Engineer: This site mixes exposed aromatic and aliphatic side chains with charges of both signs. How does a small protein cover the greasy parts while accommodating the charged ones? The target is an insect protein containing the core domain of the phenylalanyl-tRNA synthetase beta chain.

Its sequence is: MPLPIKLFEIADVVLKDPETEVGARNERRICAVNCNRNAGFEIVHGLLDKIMSLLEVSWSRKKDSVGYYLKAANDPAYFPGRCAHVICHGTIVGKIGVLHPDVLGKFELSNPCSVLELNIQQFV

The starting 65-residue minibinder is: QSYKATFKLYYIPVDDEDDDELRSDTLEVIGKSPEEARAKGERKIEIYIEVMNLKYAEFIEVKPQ

Here is the predicted structure of the unmutated complex.
């Protein structure tokens, strides 16, 4: 598969929700992947900044509930130390980071990949 | 007139057999002046050290784009 690989998707996910009449709700999510000779974390990070700019959410240097920031996280799908939660308005709305080699192997990818995943339902 | 600042990034190795060149990457940042471009890059470097295990970065250059 030729490099770079750049994938972007906006989709609704259906979640179970017993507090609604039908027992379910939709959640709007963004997913982006960049694969190249280098993981290109700055590419998905730049995309995060652009999305937040379009949503009129400012970077929060003080890590308060007014804007967004990153916080280091652990997730077995990500390379150790290369995963962060995206915190927006005081809540976790997603993850950003570099995929673990074991995940790449399951998808038959031989090059590093960076990923951004965001829940943007609050802006719908 | 825009300016592009370039940095070389060196990430912390996962095991003893990784070396800095295998864990390196390039960061390019655009700004309205050489100083703005470099400052933007330095702010990203601070973030990456905090949350992405960046070991250190090396400033390479700023050029008009």
């Amino acid at each position: 598969m030729p490099l770079p690989i750049k994938l972007f998707e906006i989709a609704d996910v259906v979640l179970k929700d017993p507090e609604t009449e039908v027992g379910a709700r939709n959640e709007r999510r963004i997913c982006a992947v960049n694969c190249n000779r280098n993981a290109g974390f700055e590419i998905v990070h730049g995309l995060l900044d652009k999305i937040m700019s379009l949503l009129e959410v400012s970077w929060s240097r003080k890590k308060d509930s007014v804007g967004y920031y990153l916080k280091a996280a652990n997730d077995p799908a990500y390379f150790p130390g290369r995963c962060a939660h995206v915190i927006c308005h005081g809540t976790i709305v997603g993850k950003i980071g570099v995929l673990h080699p074991d995940v790449l192997g399951k998808f038959e990818l031989s090059n590093p990949c960076s990923v951004l995943e965001l829940n943007i339902q609050q802006f719908v | 007139q825009s300016y592009k600042a370039t940095f070389k990034l060196y990430y912390i190795p996962v095991d003893d057999e990784d070396d800095d060149e295998l864990r390196s990457d390039t960061l390019e940042v655009i700004g309205k002046s050489p100083e703005e471009a470099r400052a933007k890059g330095e702010r990203k470097i601070e973030i990456y050290i905090e949350v992405m295990n960046l070991k250190y970065a090396e400033f390479i250059e700023v050029k008009p784009q």

Analyst: The binder brings a helix, strands and loops to that problem. Every structure and binding effect here is a computational estimate, with no experimental test behind it. Each mutant is compared with the baseline, the best design up to that point.

Engineer: Take D25N with I45V. The binder's loop residue D25 hydrogen-bonds to the target's N38 and lies near its E42, while helix residue I45 has no lasting contact.

Analyst: That is a predicted gain, and this mutant becomes the baseline. N25 only grazes N38 and E42, and V45 stays out of contact. The binder shifts: its R43 meets the target's D49 and W59, and its I12 backbone bonds to the target's R82, though its M52 loses some packing. Removing repulsion between acids may help, but neither mutation is tested alone.

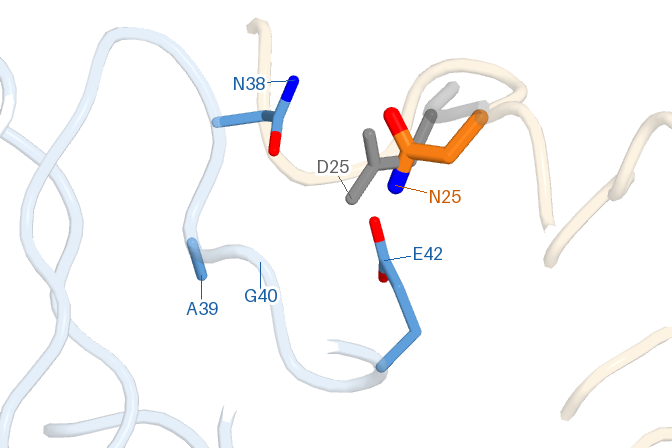
D25N near the target's N38, A39 and E42, with the old side chain gray, the new one orange and target residues blue. In every panel, a dashed line is a polar contact in that particular model; the discussion ignores those that don't recur across predictions.

Engineer: What about L27Y with E50D? The binder's L27, on a strand, skims the target's E42, and its helix residue E50 forms a salt bridge with the target's K63.

Analyst: Predicted affinity falls. Y27 rests against E42 and D50 keeps the bridge, but the binder's R43 loses its pairing with the target's D49. That may outweigh the added contact, though the blame cannot be divided.

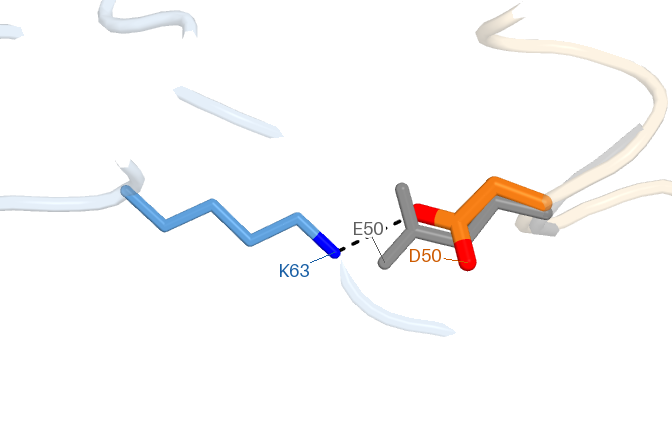
E50D beside the target's K63.

Engineer: And N25I with Y48R? N25 is at the fringe, whereas the binder's helix residue Y48 lies against the target's F41, E42 and H45, hydrogen-bonding to the histidine.

Analyst: This mutant is far less likely to bind, by the model, which cannot place it reliably. Losing a ring that both packs and hydrogen-bonds is a plausible cause, but N25I may contribute.

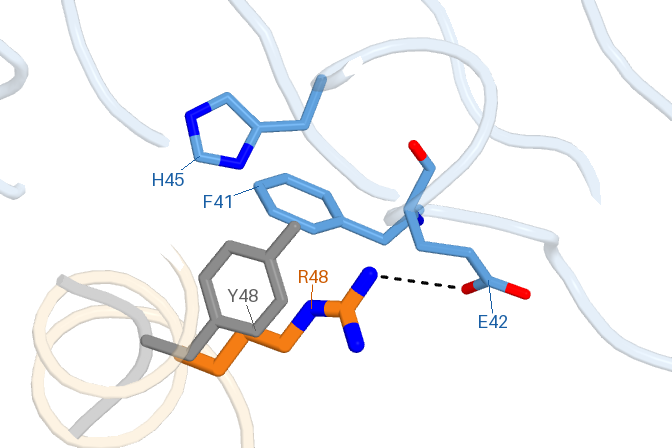
Y48R with the target's F41, E42 and H45.

Engineer: V51, on the binder's helix, nestles among the target's L70, K71, A72 and A84. What does V51I do?

Analyst: The modelled interaction gets weaker. Isoleucine still reaches L70, A72 and A84 but loses K71. This patch of target strands seems too shallow for the extra carbon.

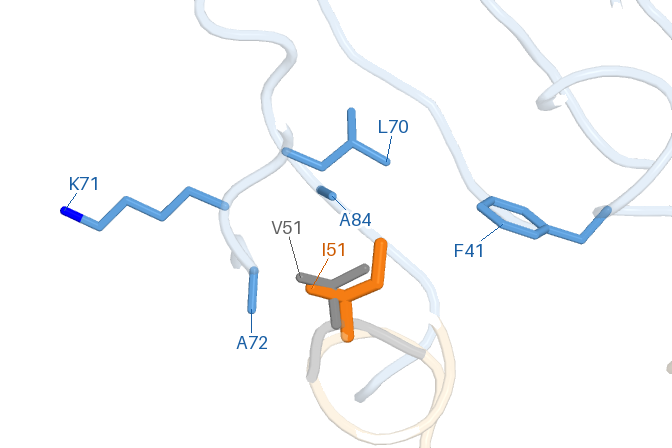
V51I among the target's F41, L70, K71, A72 and A84.

Engineer: And V51F, putting a ring into that same patch?

Analyst: It brings a large predicted loss, with no trustworthy bound arrangement. Both larger residues fare worse than valine, which suggests a size limit that added hydrophobicity cannot overcome.

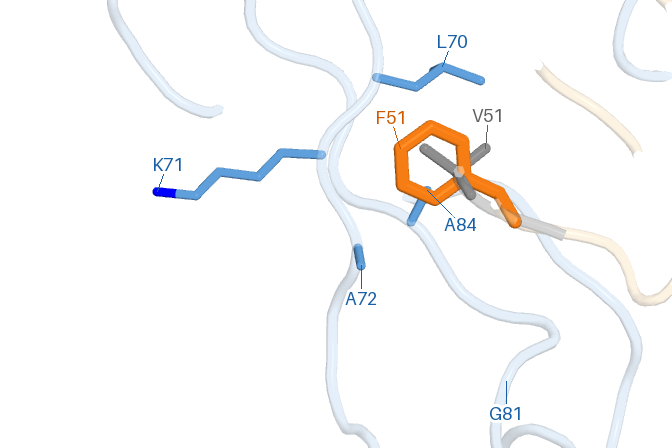
V51F with the target's L70, K71, A72, G81 and A84.

Engineer: E50L replaces the binder's acid that pairs with the target's K63. How does it fare?

Analyst: Predicted affinity drops sharply. Leucine touches the target's L70, but the salt bridge is gone, as are the binder's I12 bond to R82 and its I47 contact with W59. The charge pair probably helps hold the helix in position.

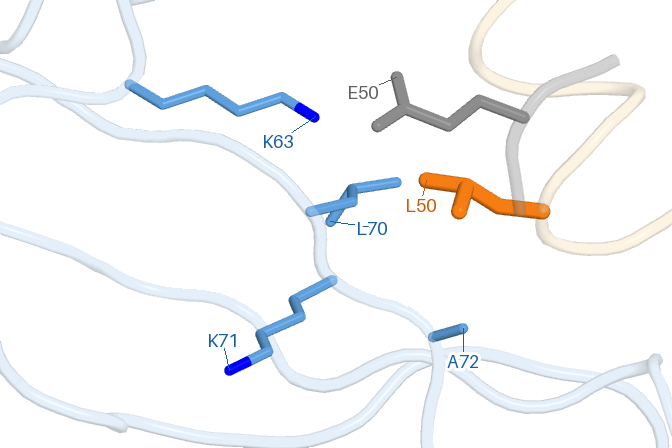
E50L near the target's K63, L70, K71 and A72.

Engineer: The binder's strand residue Y11 just brushes the target's R82. What happens with Y11F?

Analyst: Removing the hydroxyl is expected to hurt. F11 brushes R82 much as before, so the local contacts offer no explanation. Elsewhere some contacts form, while the binder's Y48 loses its hydrogen bond to the target's H45, hinting at an indirect effect.

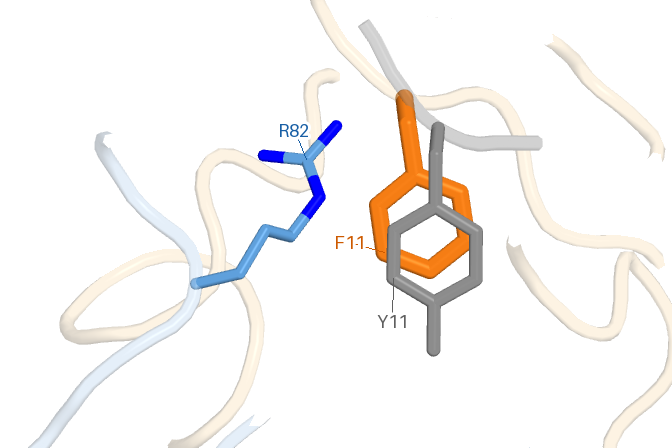
Y11F beside the target's R82.

Engineer: Suppose E46R accompanies V51I. The binder's helix residue E46 bridges to the target's R61, and V51 occupies the patch by L70.

Analyst: The modelled interaction gets much weaker. R46 finds no stable partner, I51 retains only the target's L70 and A72, and the binder's R43 leaves D49 and W59. This is a larger setback than V51I alone, so placing a positive charge near R61 probably adds harm.

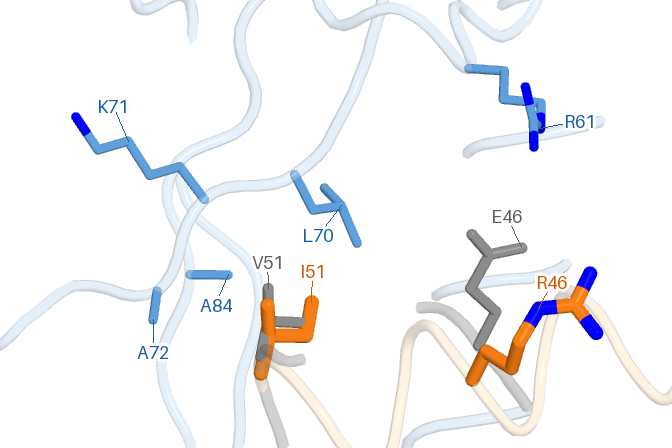
V51I and E46R with the target's R61, L70, K71, A72 and A84.

Engineer: How about Y11G with I47K? Y11 has its light touch on R82, and the binder's helix residue I47 sits against the target's W59 and L70.

Analyst: The pair is expected to hurt badly, and no dependable complex emerges. Lysine would bring charge onto a greasy surface, and glycine could destabilize the binder's strand. Either might be responsible.

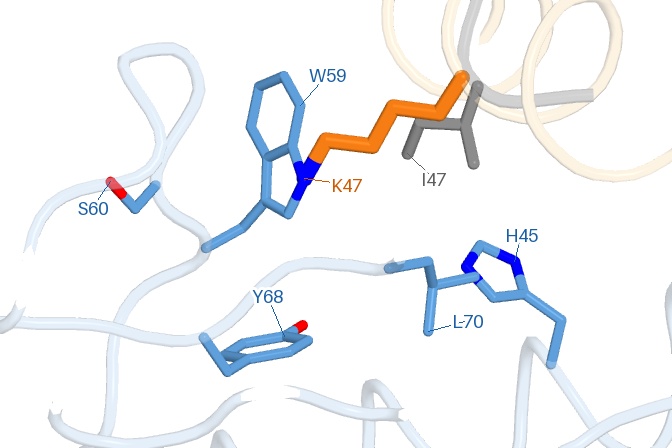
I47K, laid onto the baseline's pose, with the target's H45, W59, Y68 and L70.

Engineer: Consider V14N with E50D. The binder's loop residue V14 contacts the target's F79, and E50 pairs with K63.

Analyst: Predicted affinity is essentially unchanged, so the baseline stays. N14 keeps F79 and adds a hydrogen bond to the backbone of the target's P80, while D50 preserves the bridge. The shorter acid appears tolerable here, which casts suspicion on L27Y in the earlier pair.

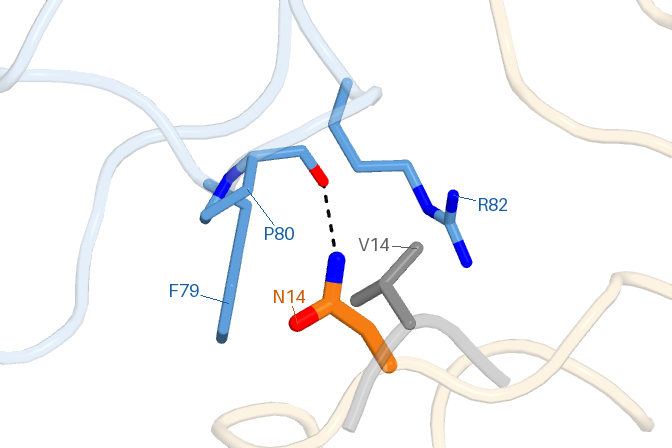
V14N near the target's F79, P80 and R82.

Engineer: What of D19F with M52R? Both are in binder loops. D19 has no regular partner, while M52 lies against the target's F41 and R82 and bonds to R82 through the backbone.

Analyst: Binding becomes far less likely, by the model, and the binder's placement is uncertain. An arginine beside F41 and the positive R82 looks unfavorable, although D19F cannot be cleared.

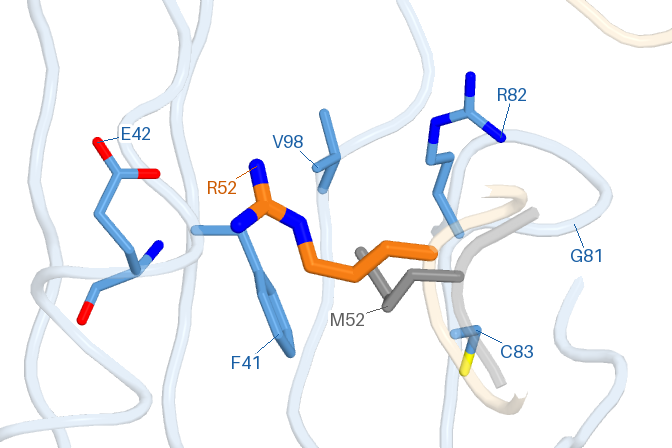
M52R, laid onto the baseline's pose, with the target's F41, E42, G81, R82, C83 and V98.

Engineer: L27R puts a positive charge where the binder's leucine skims the target's E42. What follows?

Analyst: A large predicted loss. R27 touches E42 without forming a salt bridge, and the contacts do not account for the drop. Tyrosine also increased contact here in a losing mutant, so leucine may matter for the binder's own packing.

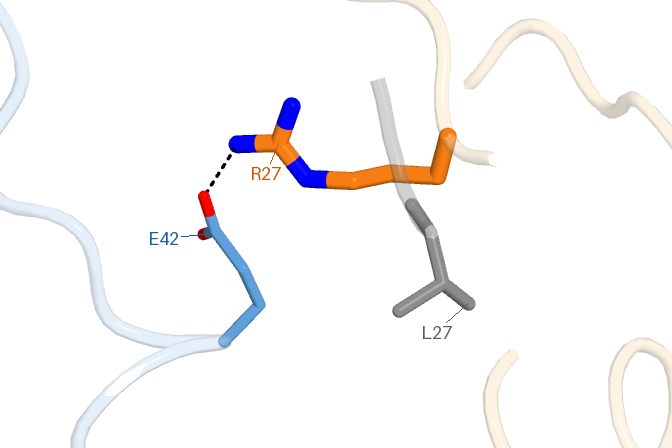
L27R beside the target's E42.

Engineer: Take I12V with E21Y, both in binder loops. I12 bonds to the target's R82 through the backbone, and E21 grazes the target's R37, N38, A39 and P112.

Analyst: The modelled interaction is about as strong as before, and neither mutation is kept. V12 preserves the bond, which needs no particular side chain. Y21 settles against P112, apparently with little net benefit.

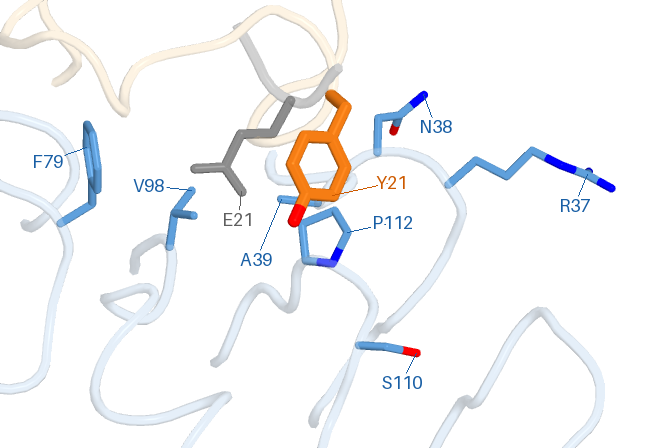
E21Y near the target's R37, N38, A39, F79 and P112.

Engineer: And R43H with M52L? The binder's helix residue R43 bridges to the target's D49, leans on W59 and hydrogen-bonds to Y68. M52 has its contacts with F41 and R82.

Analyst: Predicted affinity declines. H43 keeps only W59, and L52 keeps its packing but loses the backbone bond. The binder's N53 also loses a bond to the target's G81. Histidine is shorter than arginine and mostly neutral, and leucine is less flexible than methionine, so both could contribute.

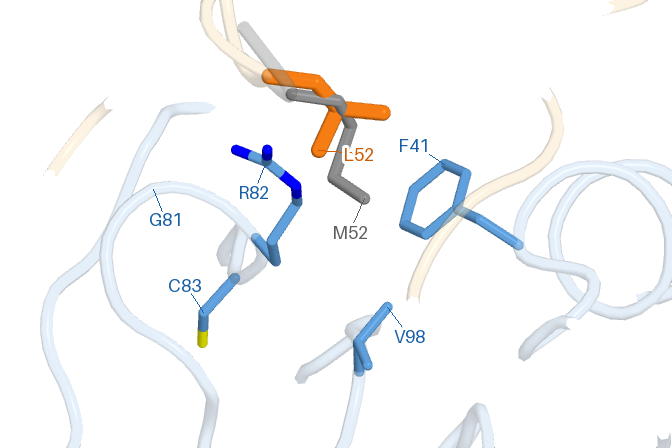
M52L with the target's F41, G81, R82, C83 and V98.

Engineer: What does E46Y do to the binder, given that E46 pairs with the target's R61?

Analyst: It is expected to hurt. Tyrosine makes no persistent contact with the target. Arginine also forfeited this bridge, so the position seems to need its negative charge.

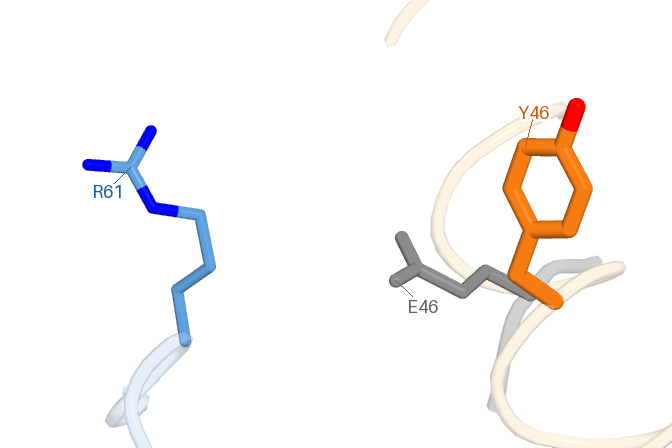
E46Y beside the target's R61.

Engineer: R23 sits in a binder loop with no consistent target contact. What about R23Q?

Analyst: Predicted affinity rises, and this becomes the baseline. Q23 lightly touches the target's N38, F41, R82 and V98. The binder's L22 gains a backbone-to-backbone hydrogen bond with the target's A39, while its K44 loses packing against H45. Removing a positive charge near R82 may let the loop settle closer.

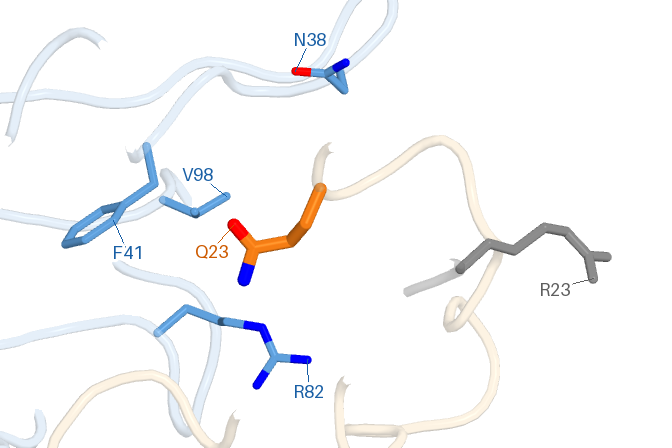
R23Q, with the old binder laid onto the new pose, near the target's N38, F41, R82 and V98.

Engineer: How do I12L and V14L fare together? The binder's I12 has its backbone bond to the target's R82, and V14 now contacts both F79 and R82.

Analyst: The mutant is less likely to bind, by the model. L12 keeps the bond, L14 additionally reaches the target's V98, and the binder's Y11 and N25 gain hydrogen bonds. However, its L22 loses both the A39 bond and contact with F79. The leucines may displace that stretch of loop.

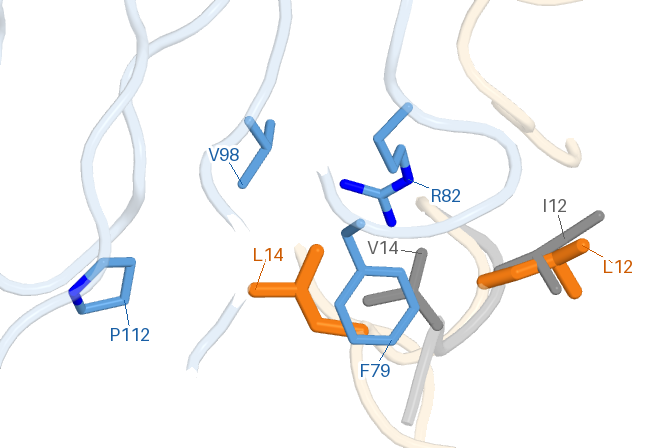
V14L and I12L, with the old binder laid onto the new pose, near the target's F79, R82, V98 and P112.

Engineer: Which design comes out best overall?

Analyst: The one carrying R23Q, D25N and I45V. It shows a large predicted gain over the start, with a confidently modelled interface.

Its sequence is: QSYKATFKLYYIPVDDEDDDELQSNTLEVIGKSPEEARAKGERKVEIYIEVMNLKYAEFIEVKPQ

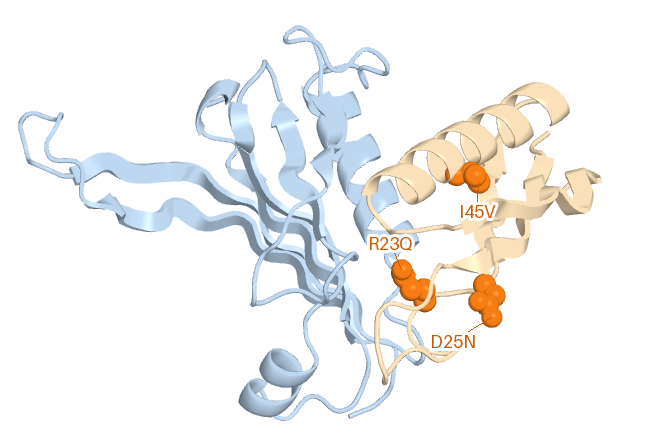
The final complex, with the target pale blue, the binder pale orange and side chains that differ from the start as orange spheres.

Engineer: So what does this target want from a binder?

Analyst: The predictions favor a helix with a closely fitted hydrophobic face. The clearest case is the binder's small V51 against the target's L70, A72 and A84. Paired mutations also suggest keeping aliphatic I47 on the target's W59, aromatic Y48 against its F41 and H45, and flexible M52 by its F41 and R82.

Around that face, they favor complementary charges: binder acids at 46 and 50 for the target's R61 and K63, and the binder's R43 and K44 for its D49. In the loops, the binder's I12 and L22 make backbone bonds to the target's R82 and A39, and neutral amides appear to suit binder positions 23 and 25. The binder's Y11 and L27 are worth keeping despite their slight contact.

The predictions argue against enlarging position 51, removing either helix acid, or putting positive charge at 27 or into the hydrophobic face. Extra contact alone is a poor guide, since several mutants gain it while their predicted affinity falls.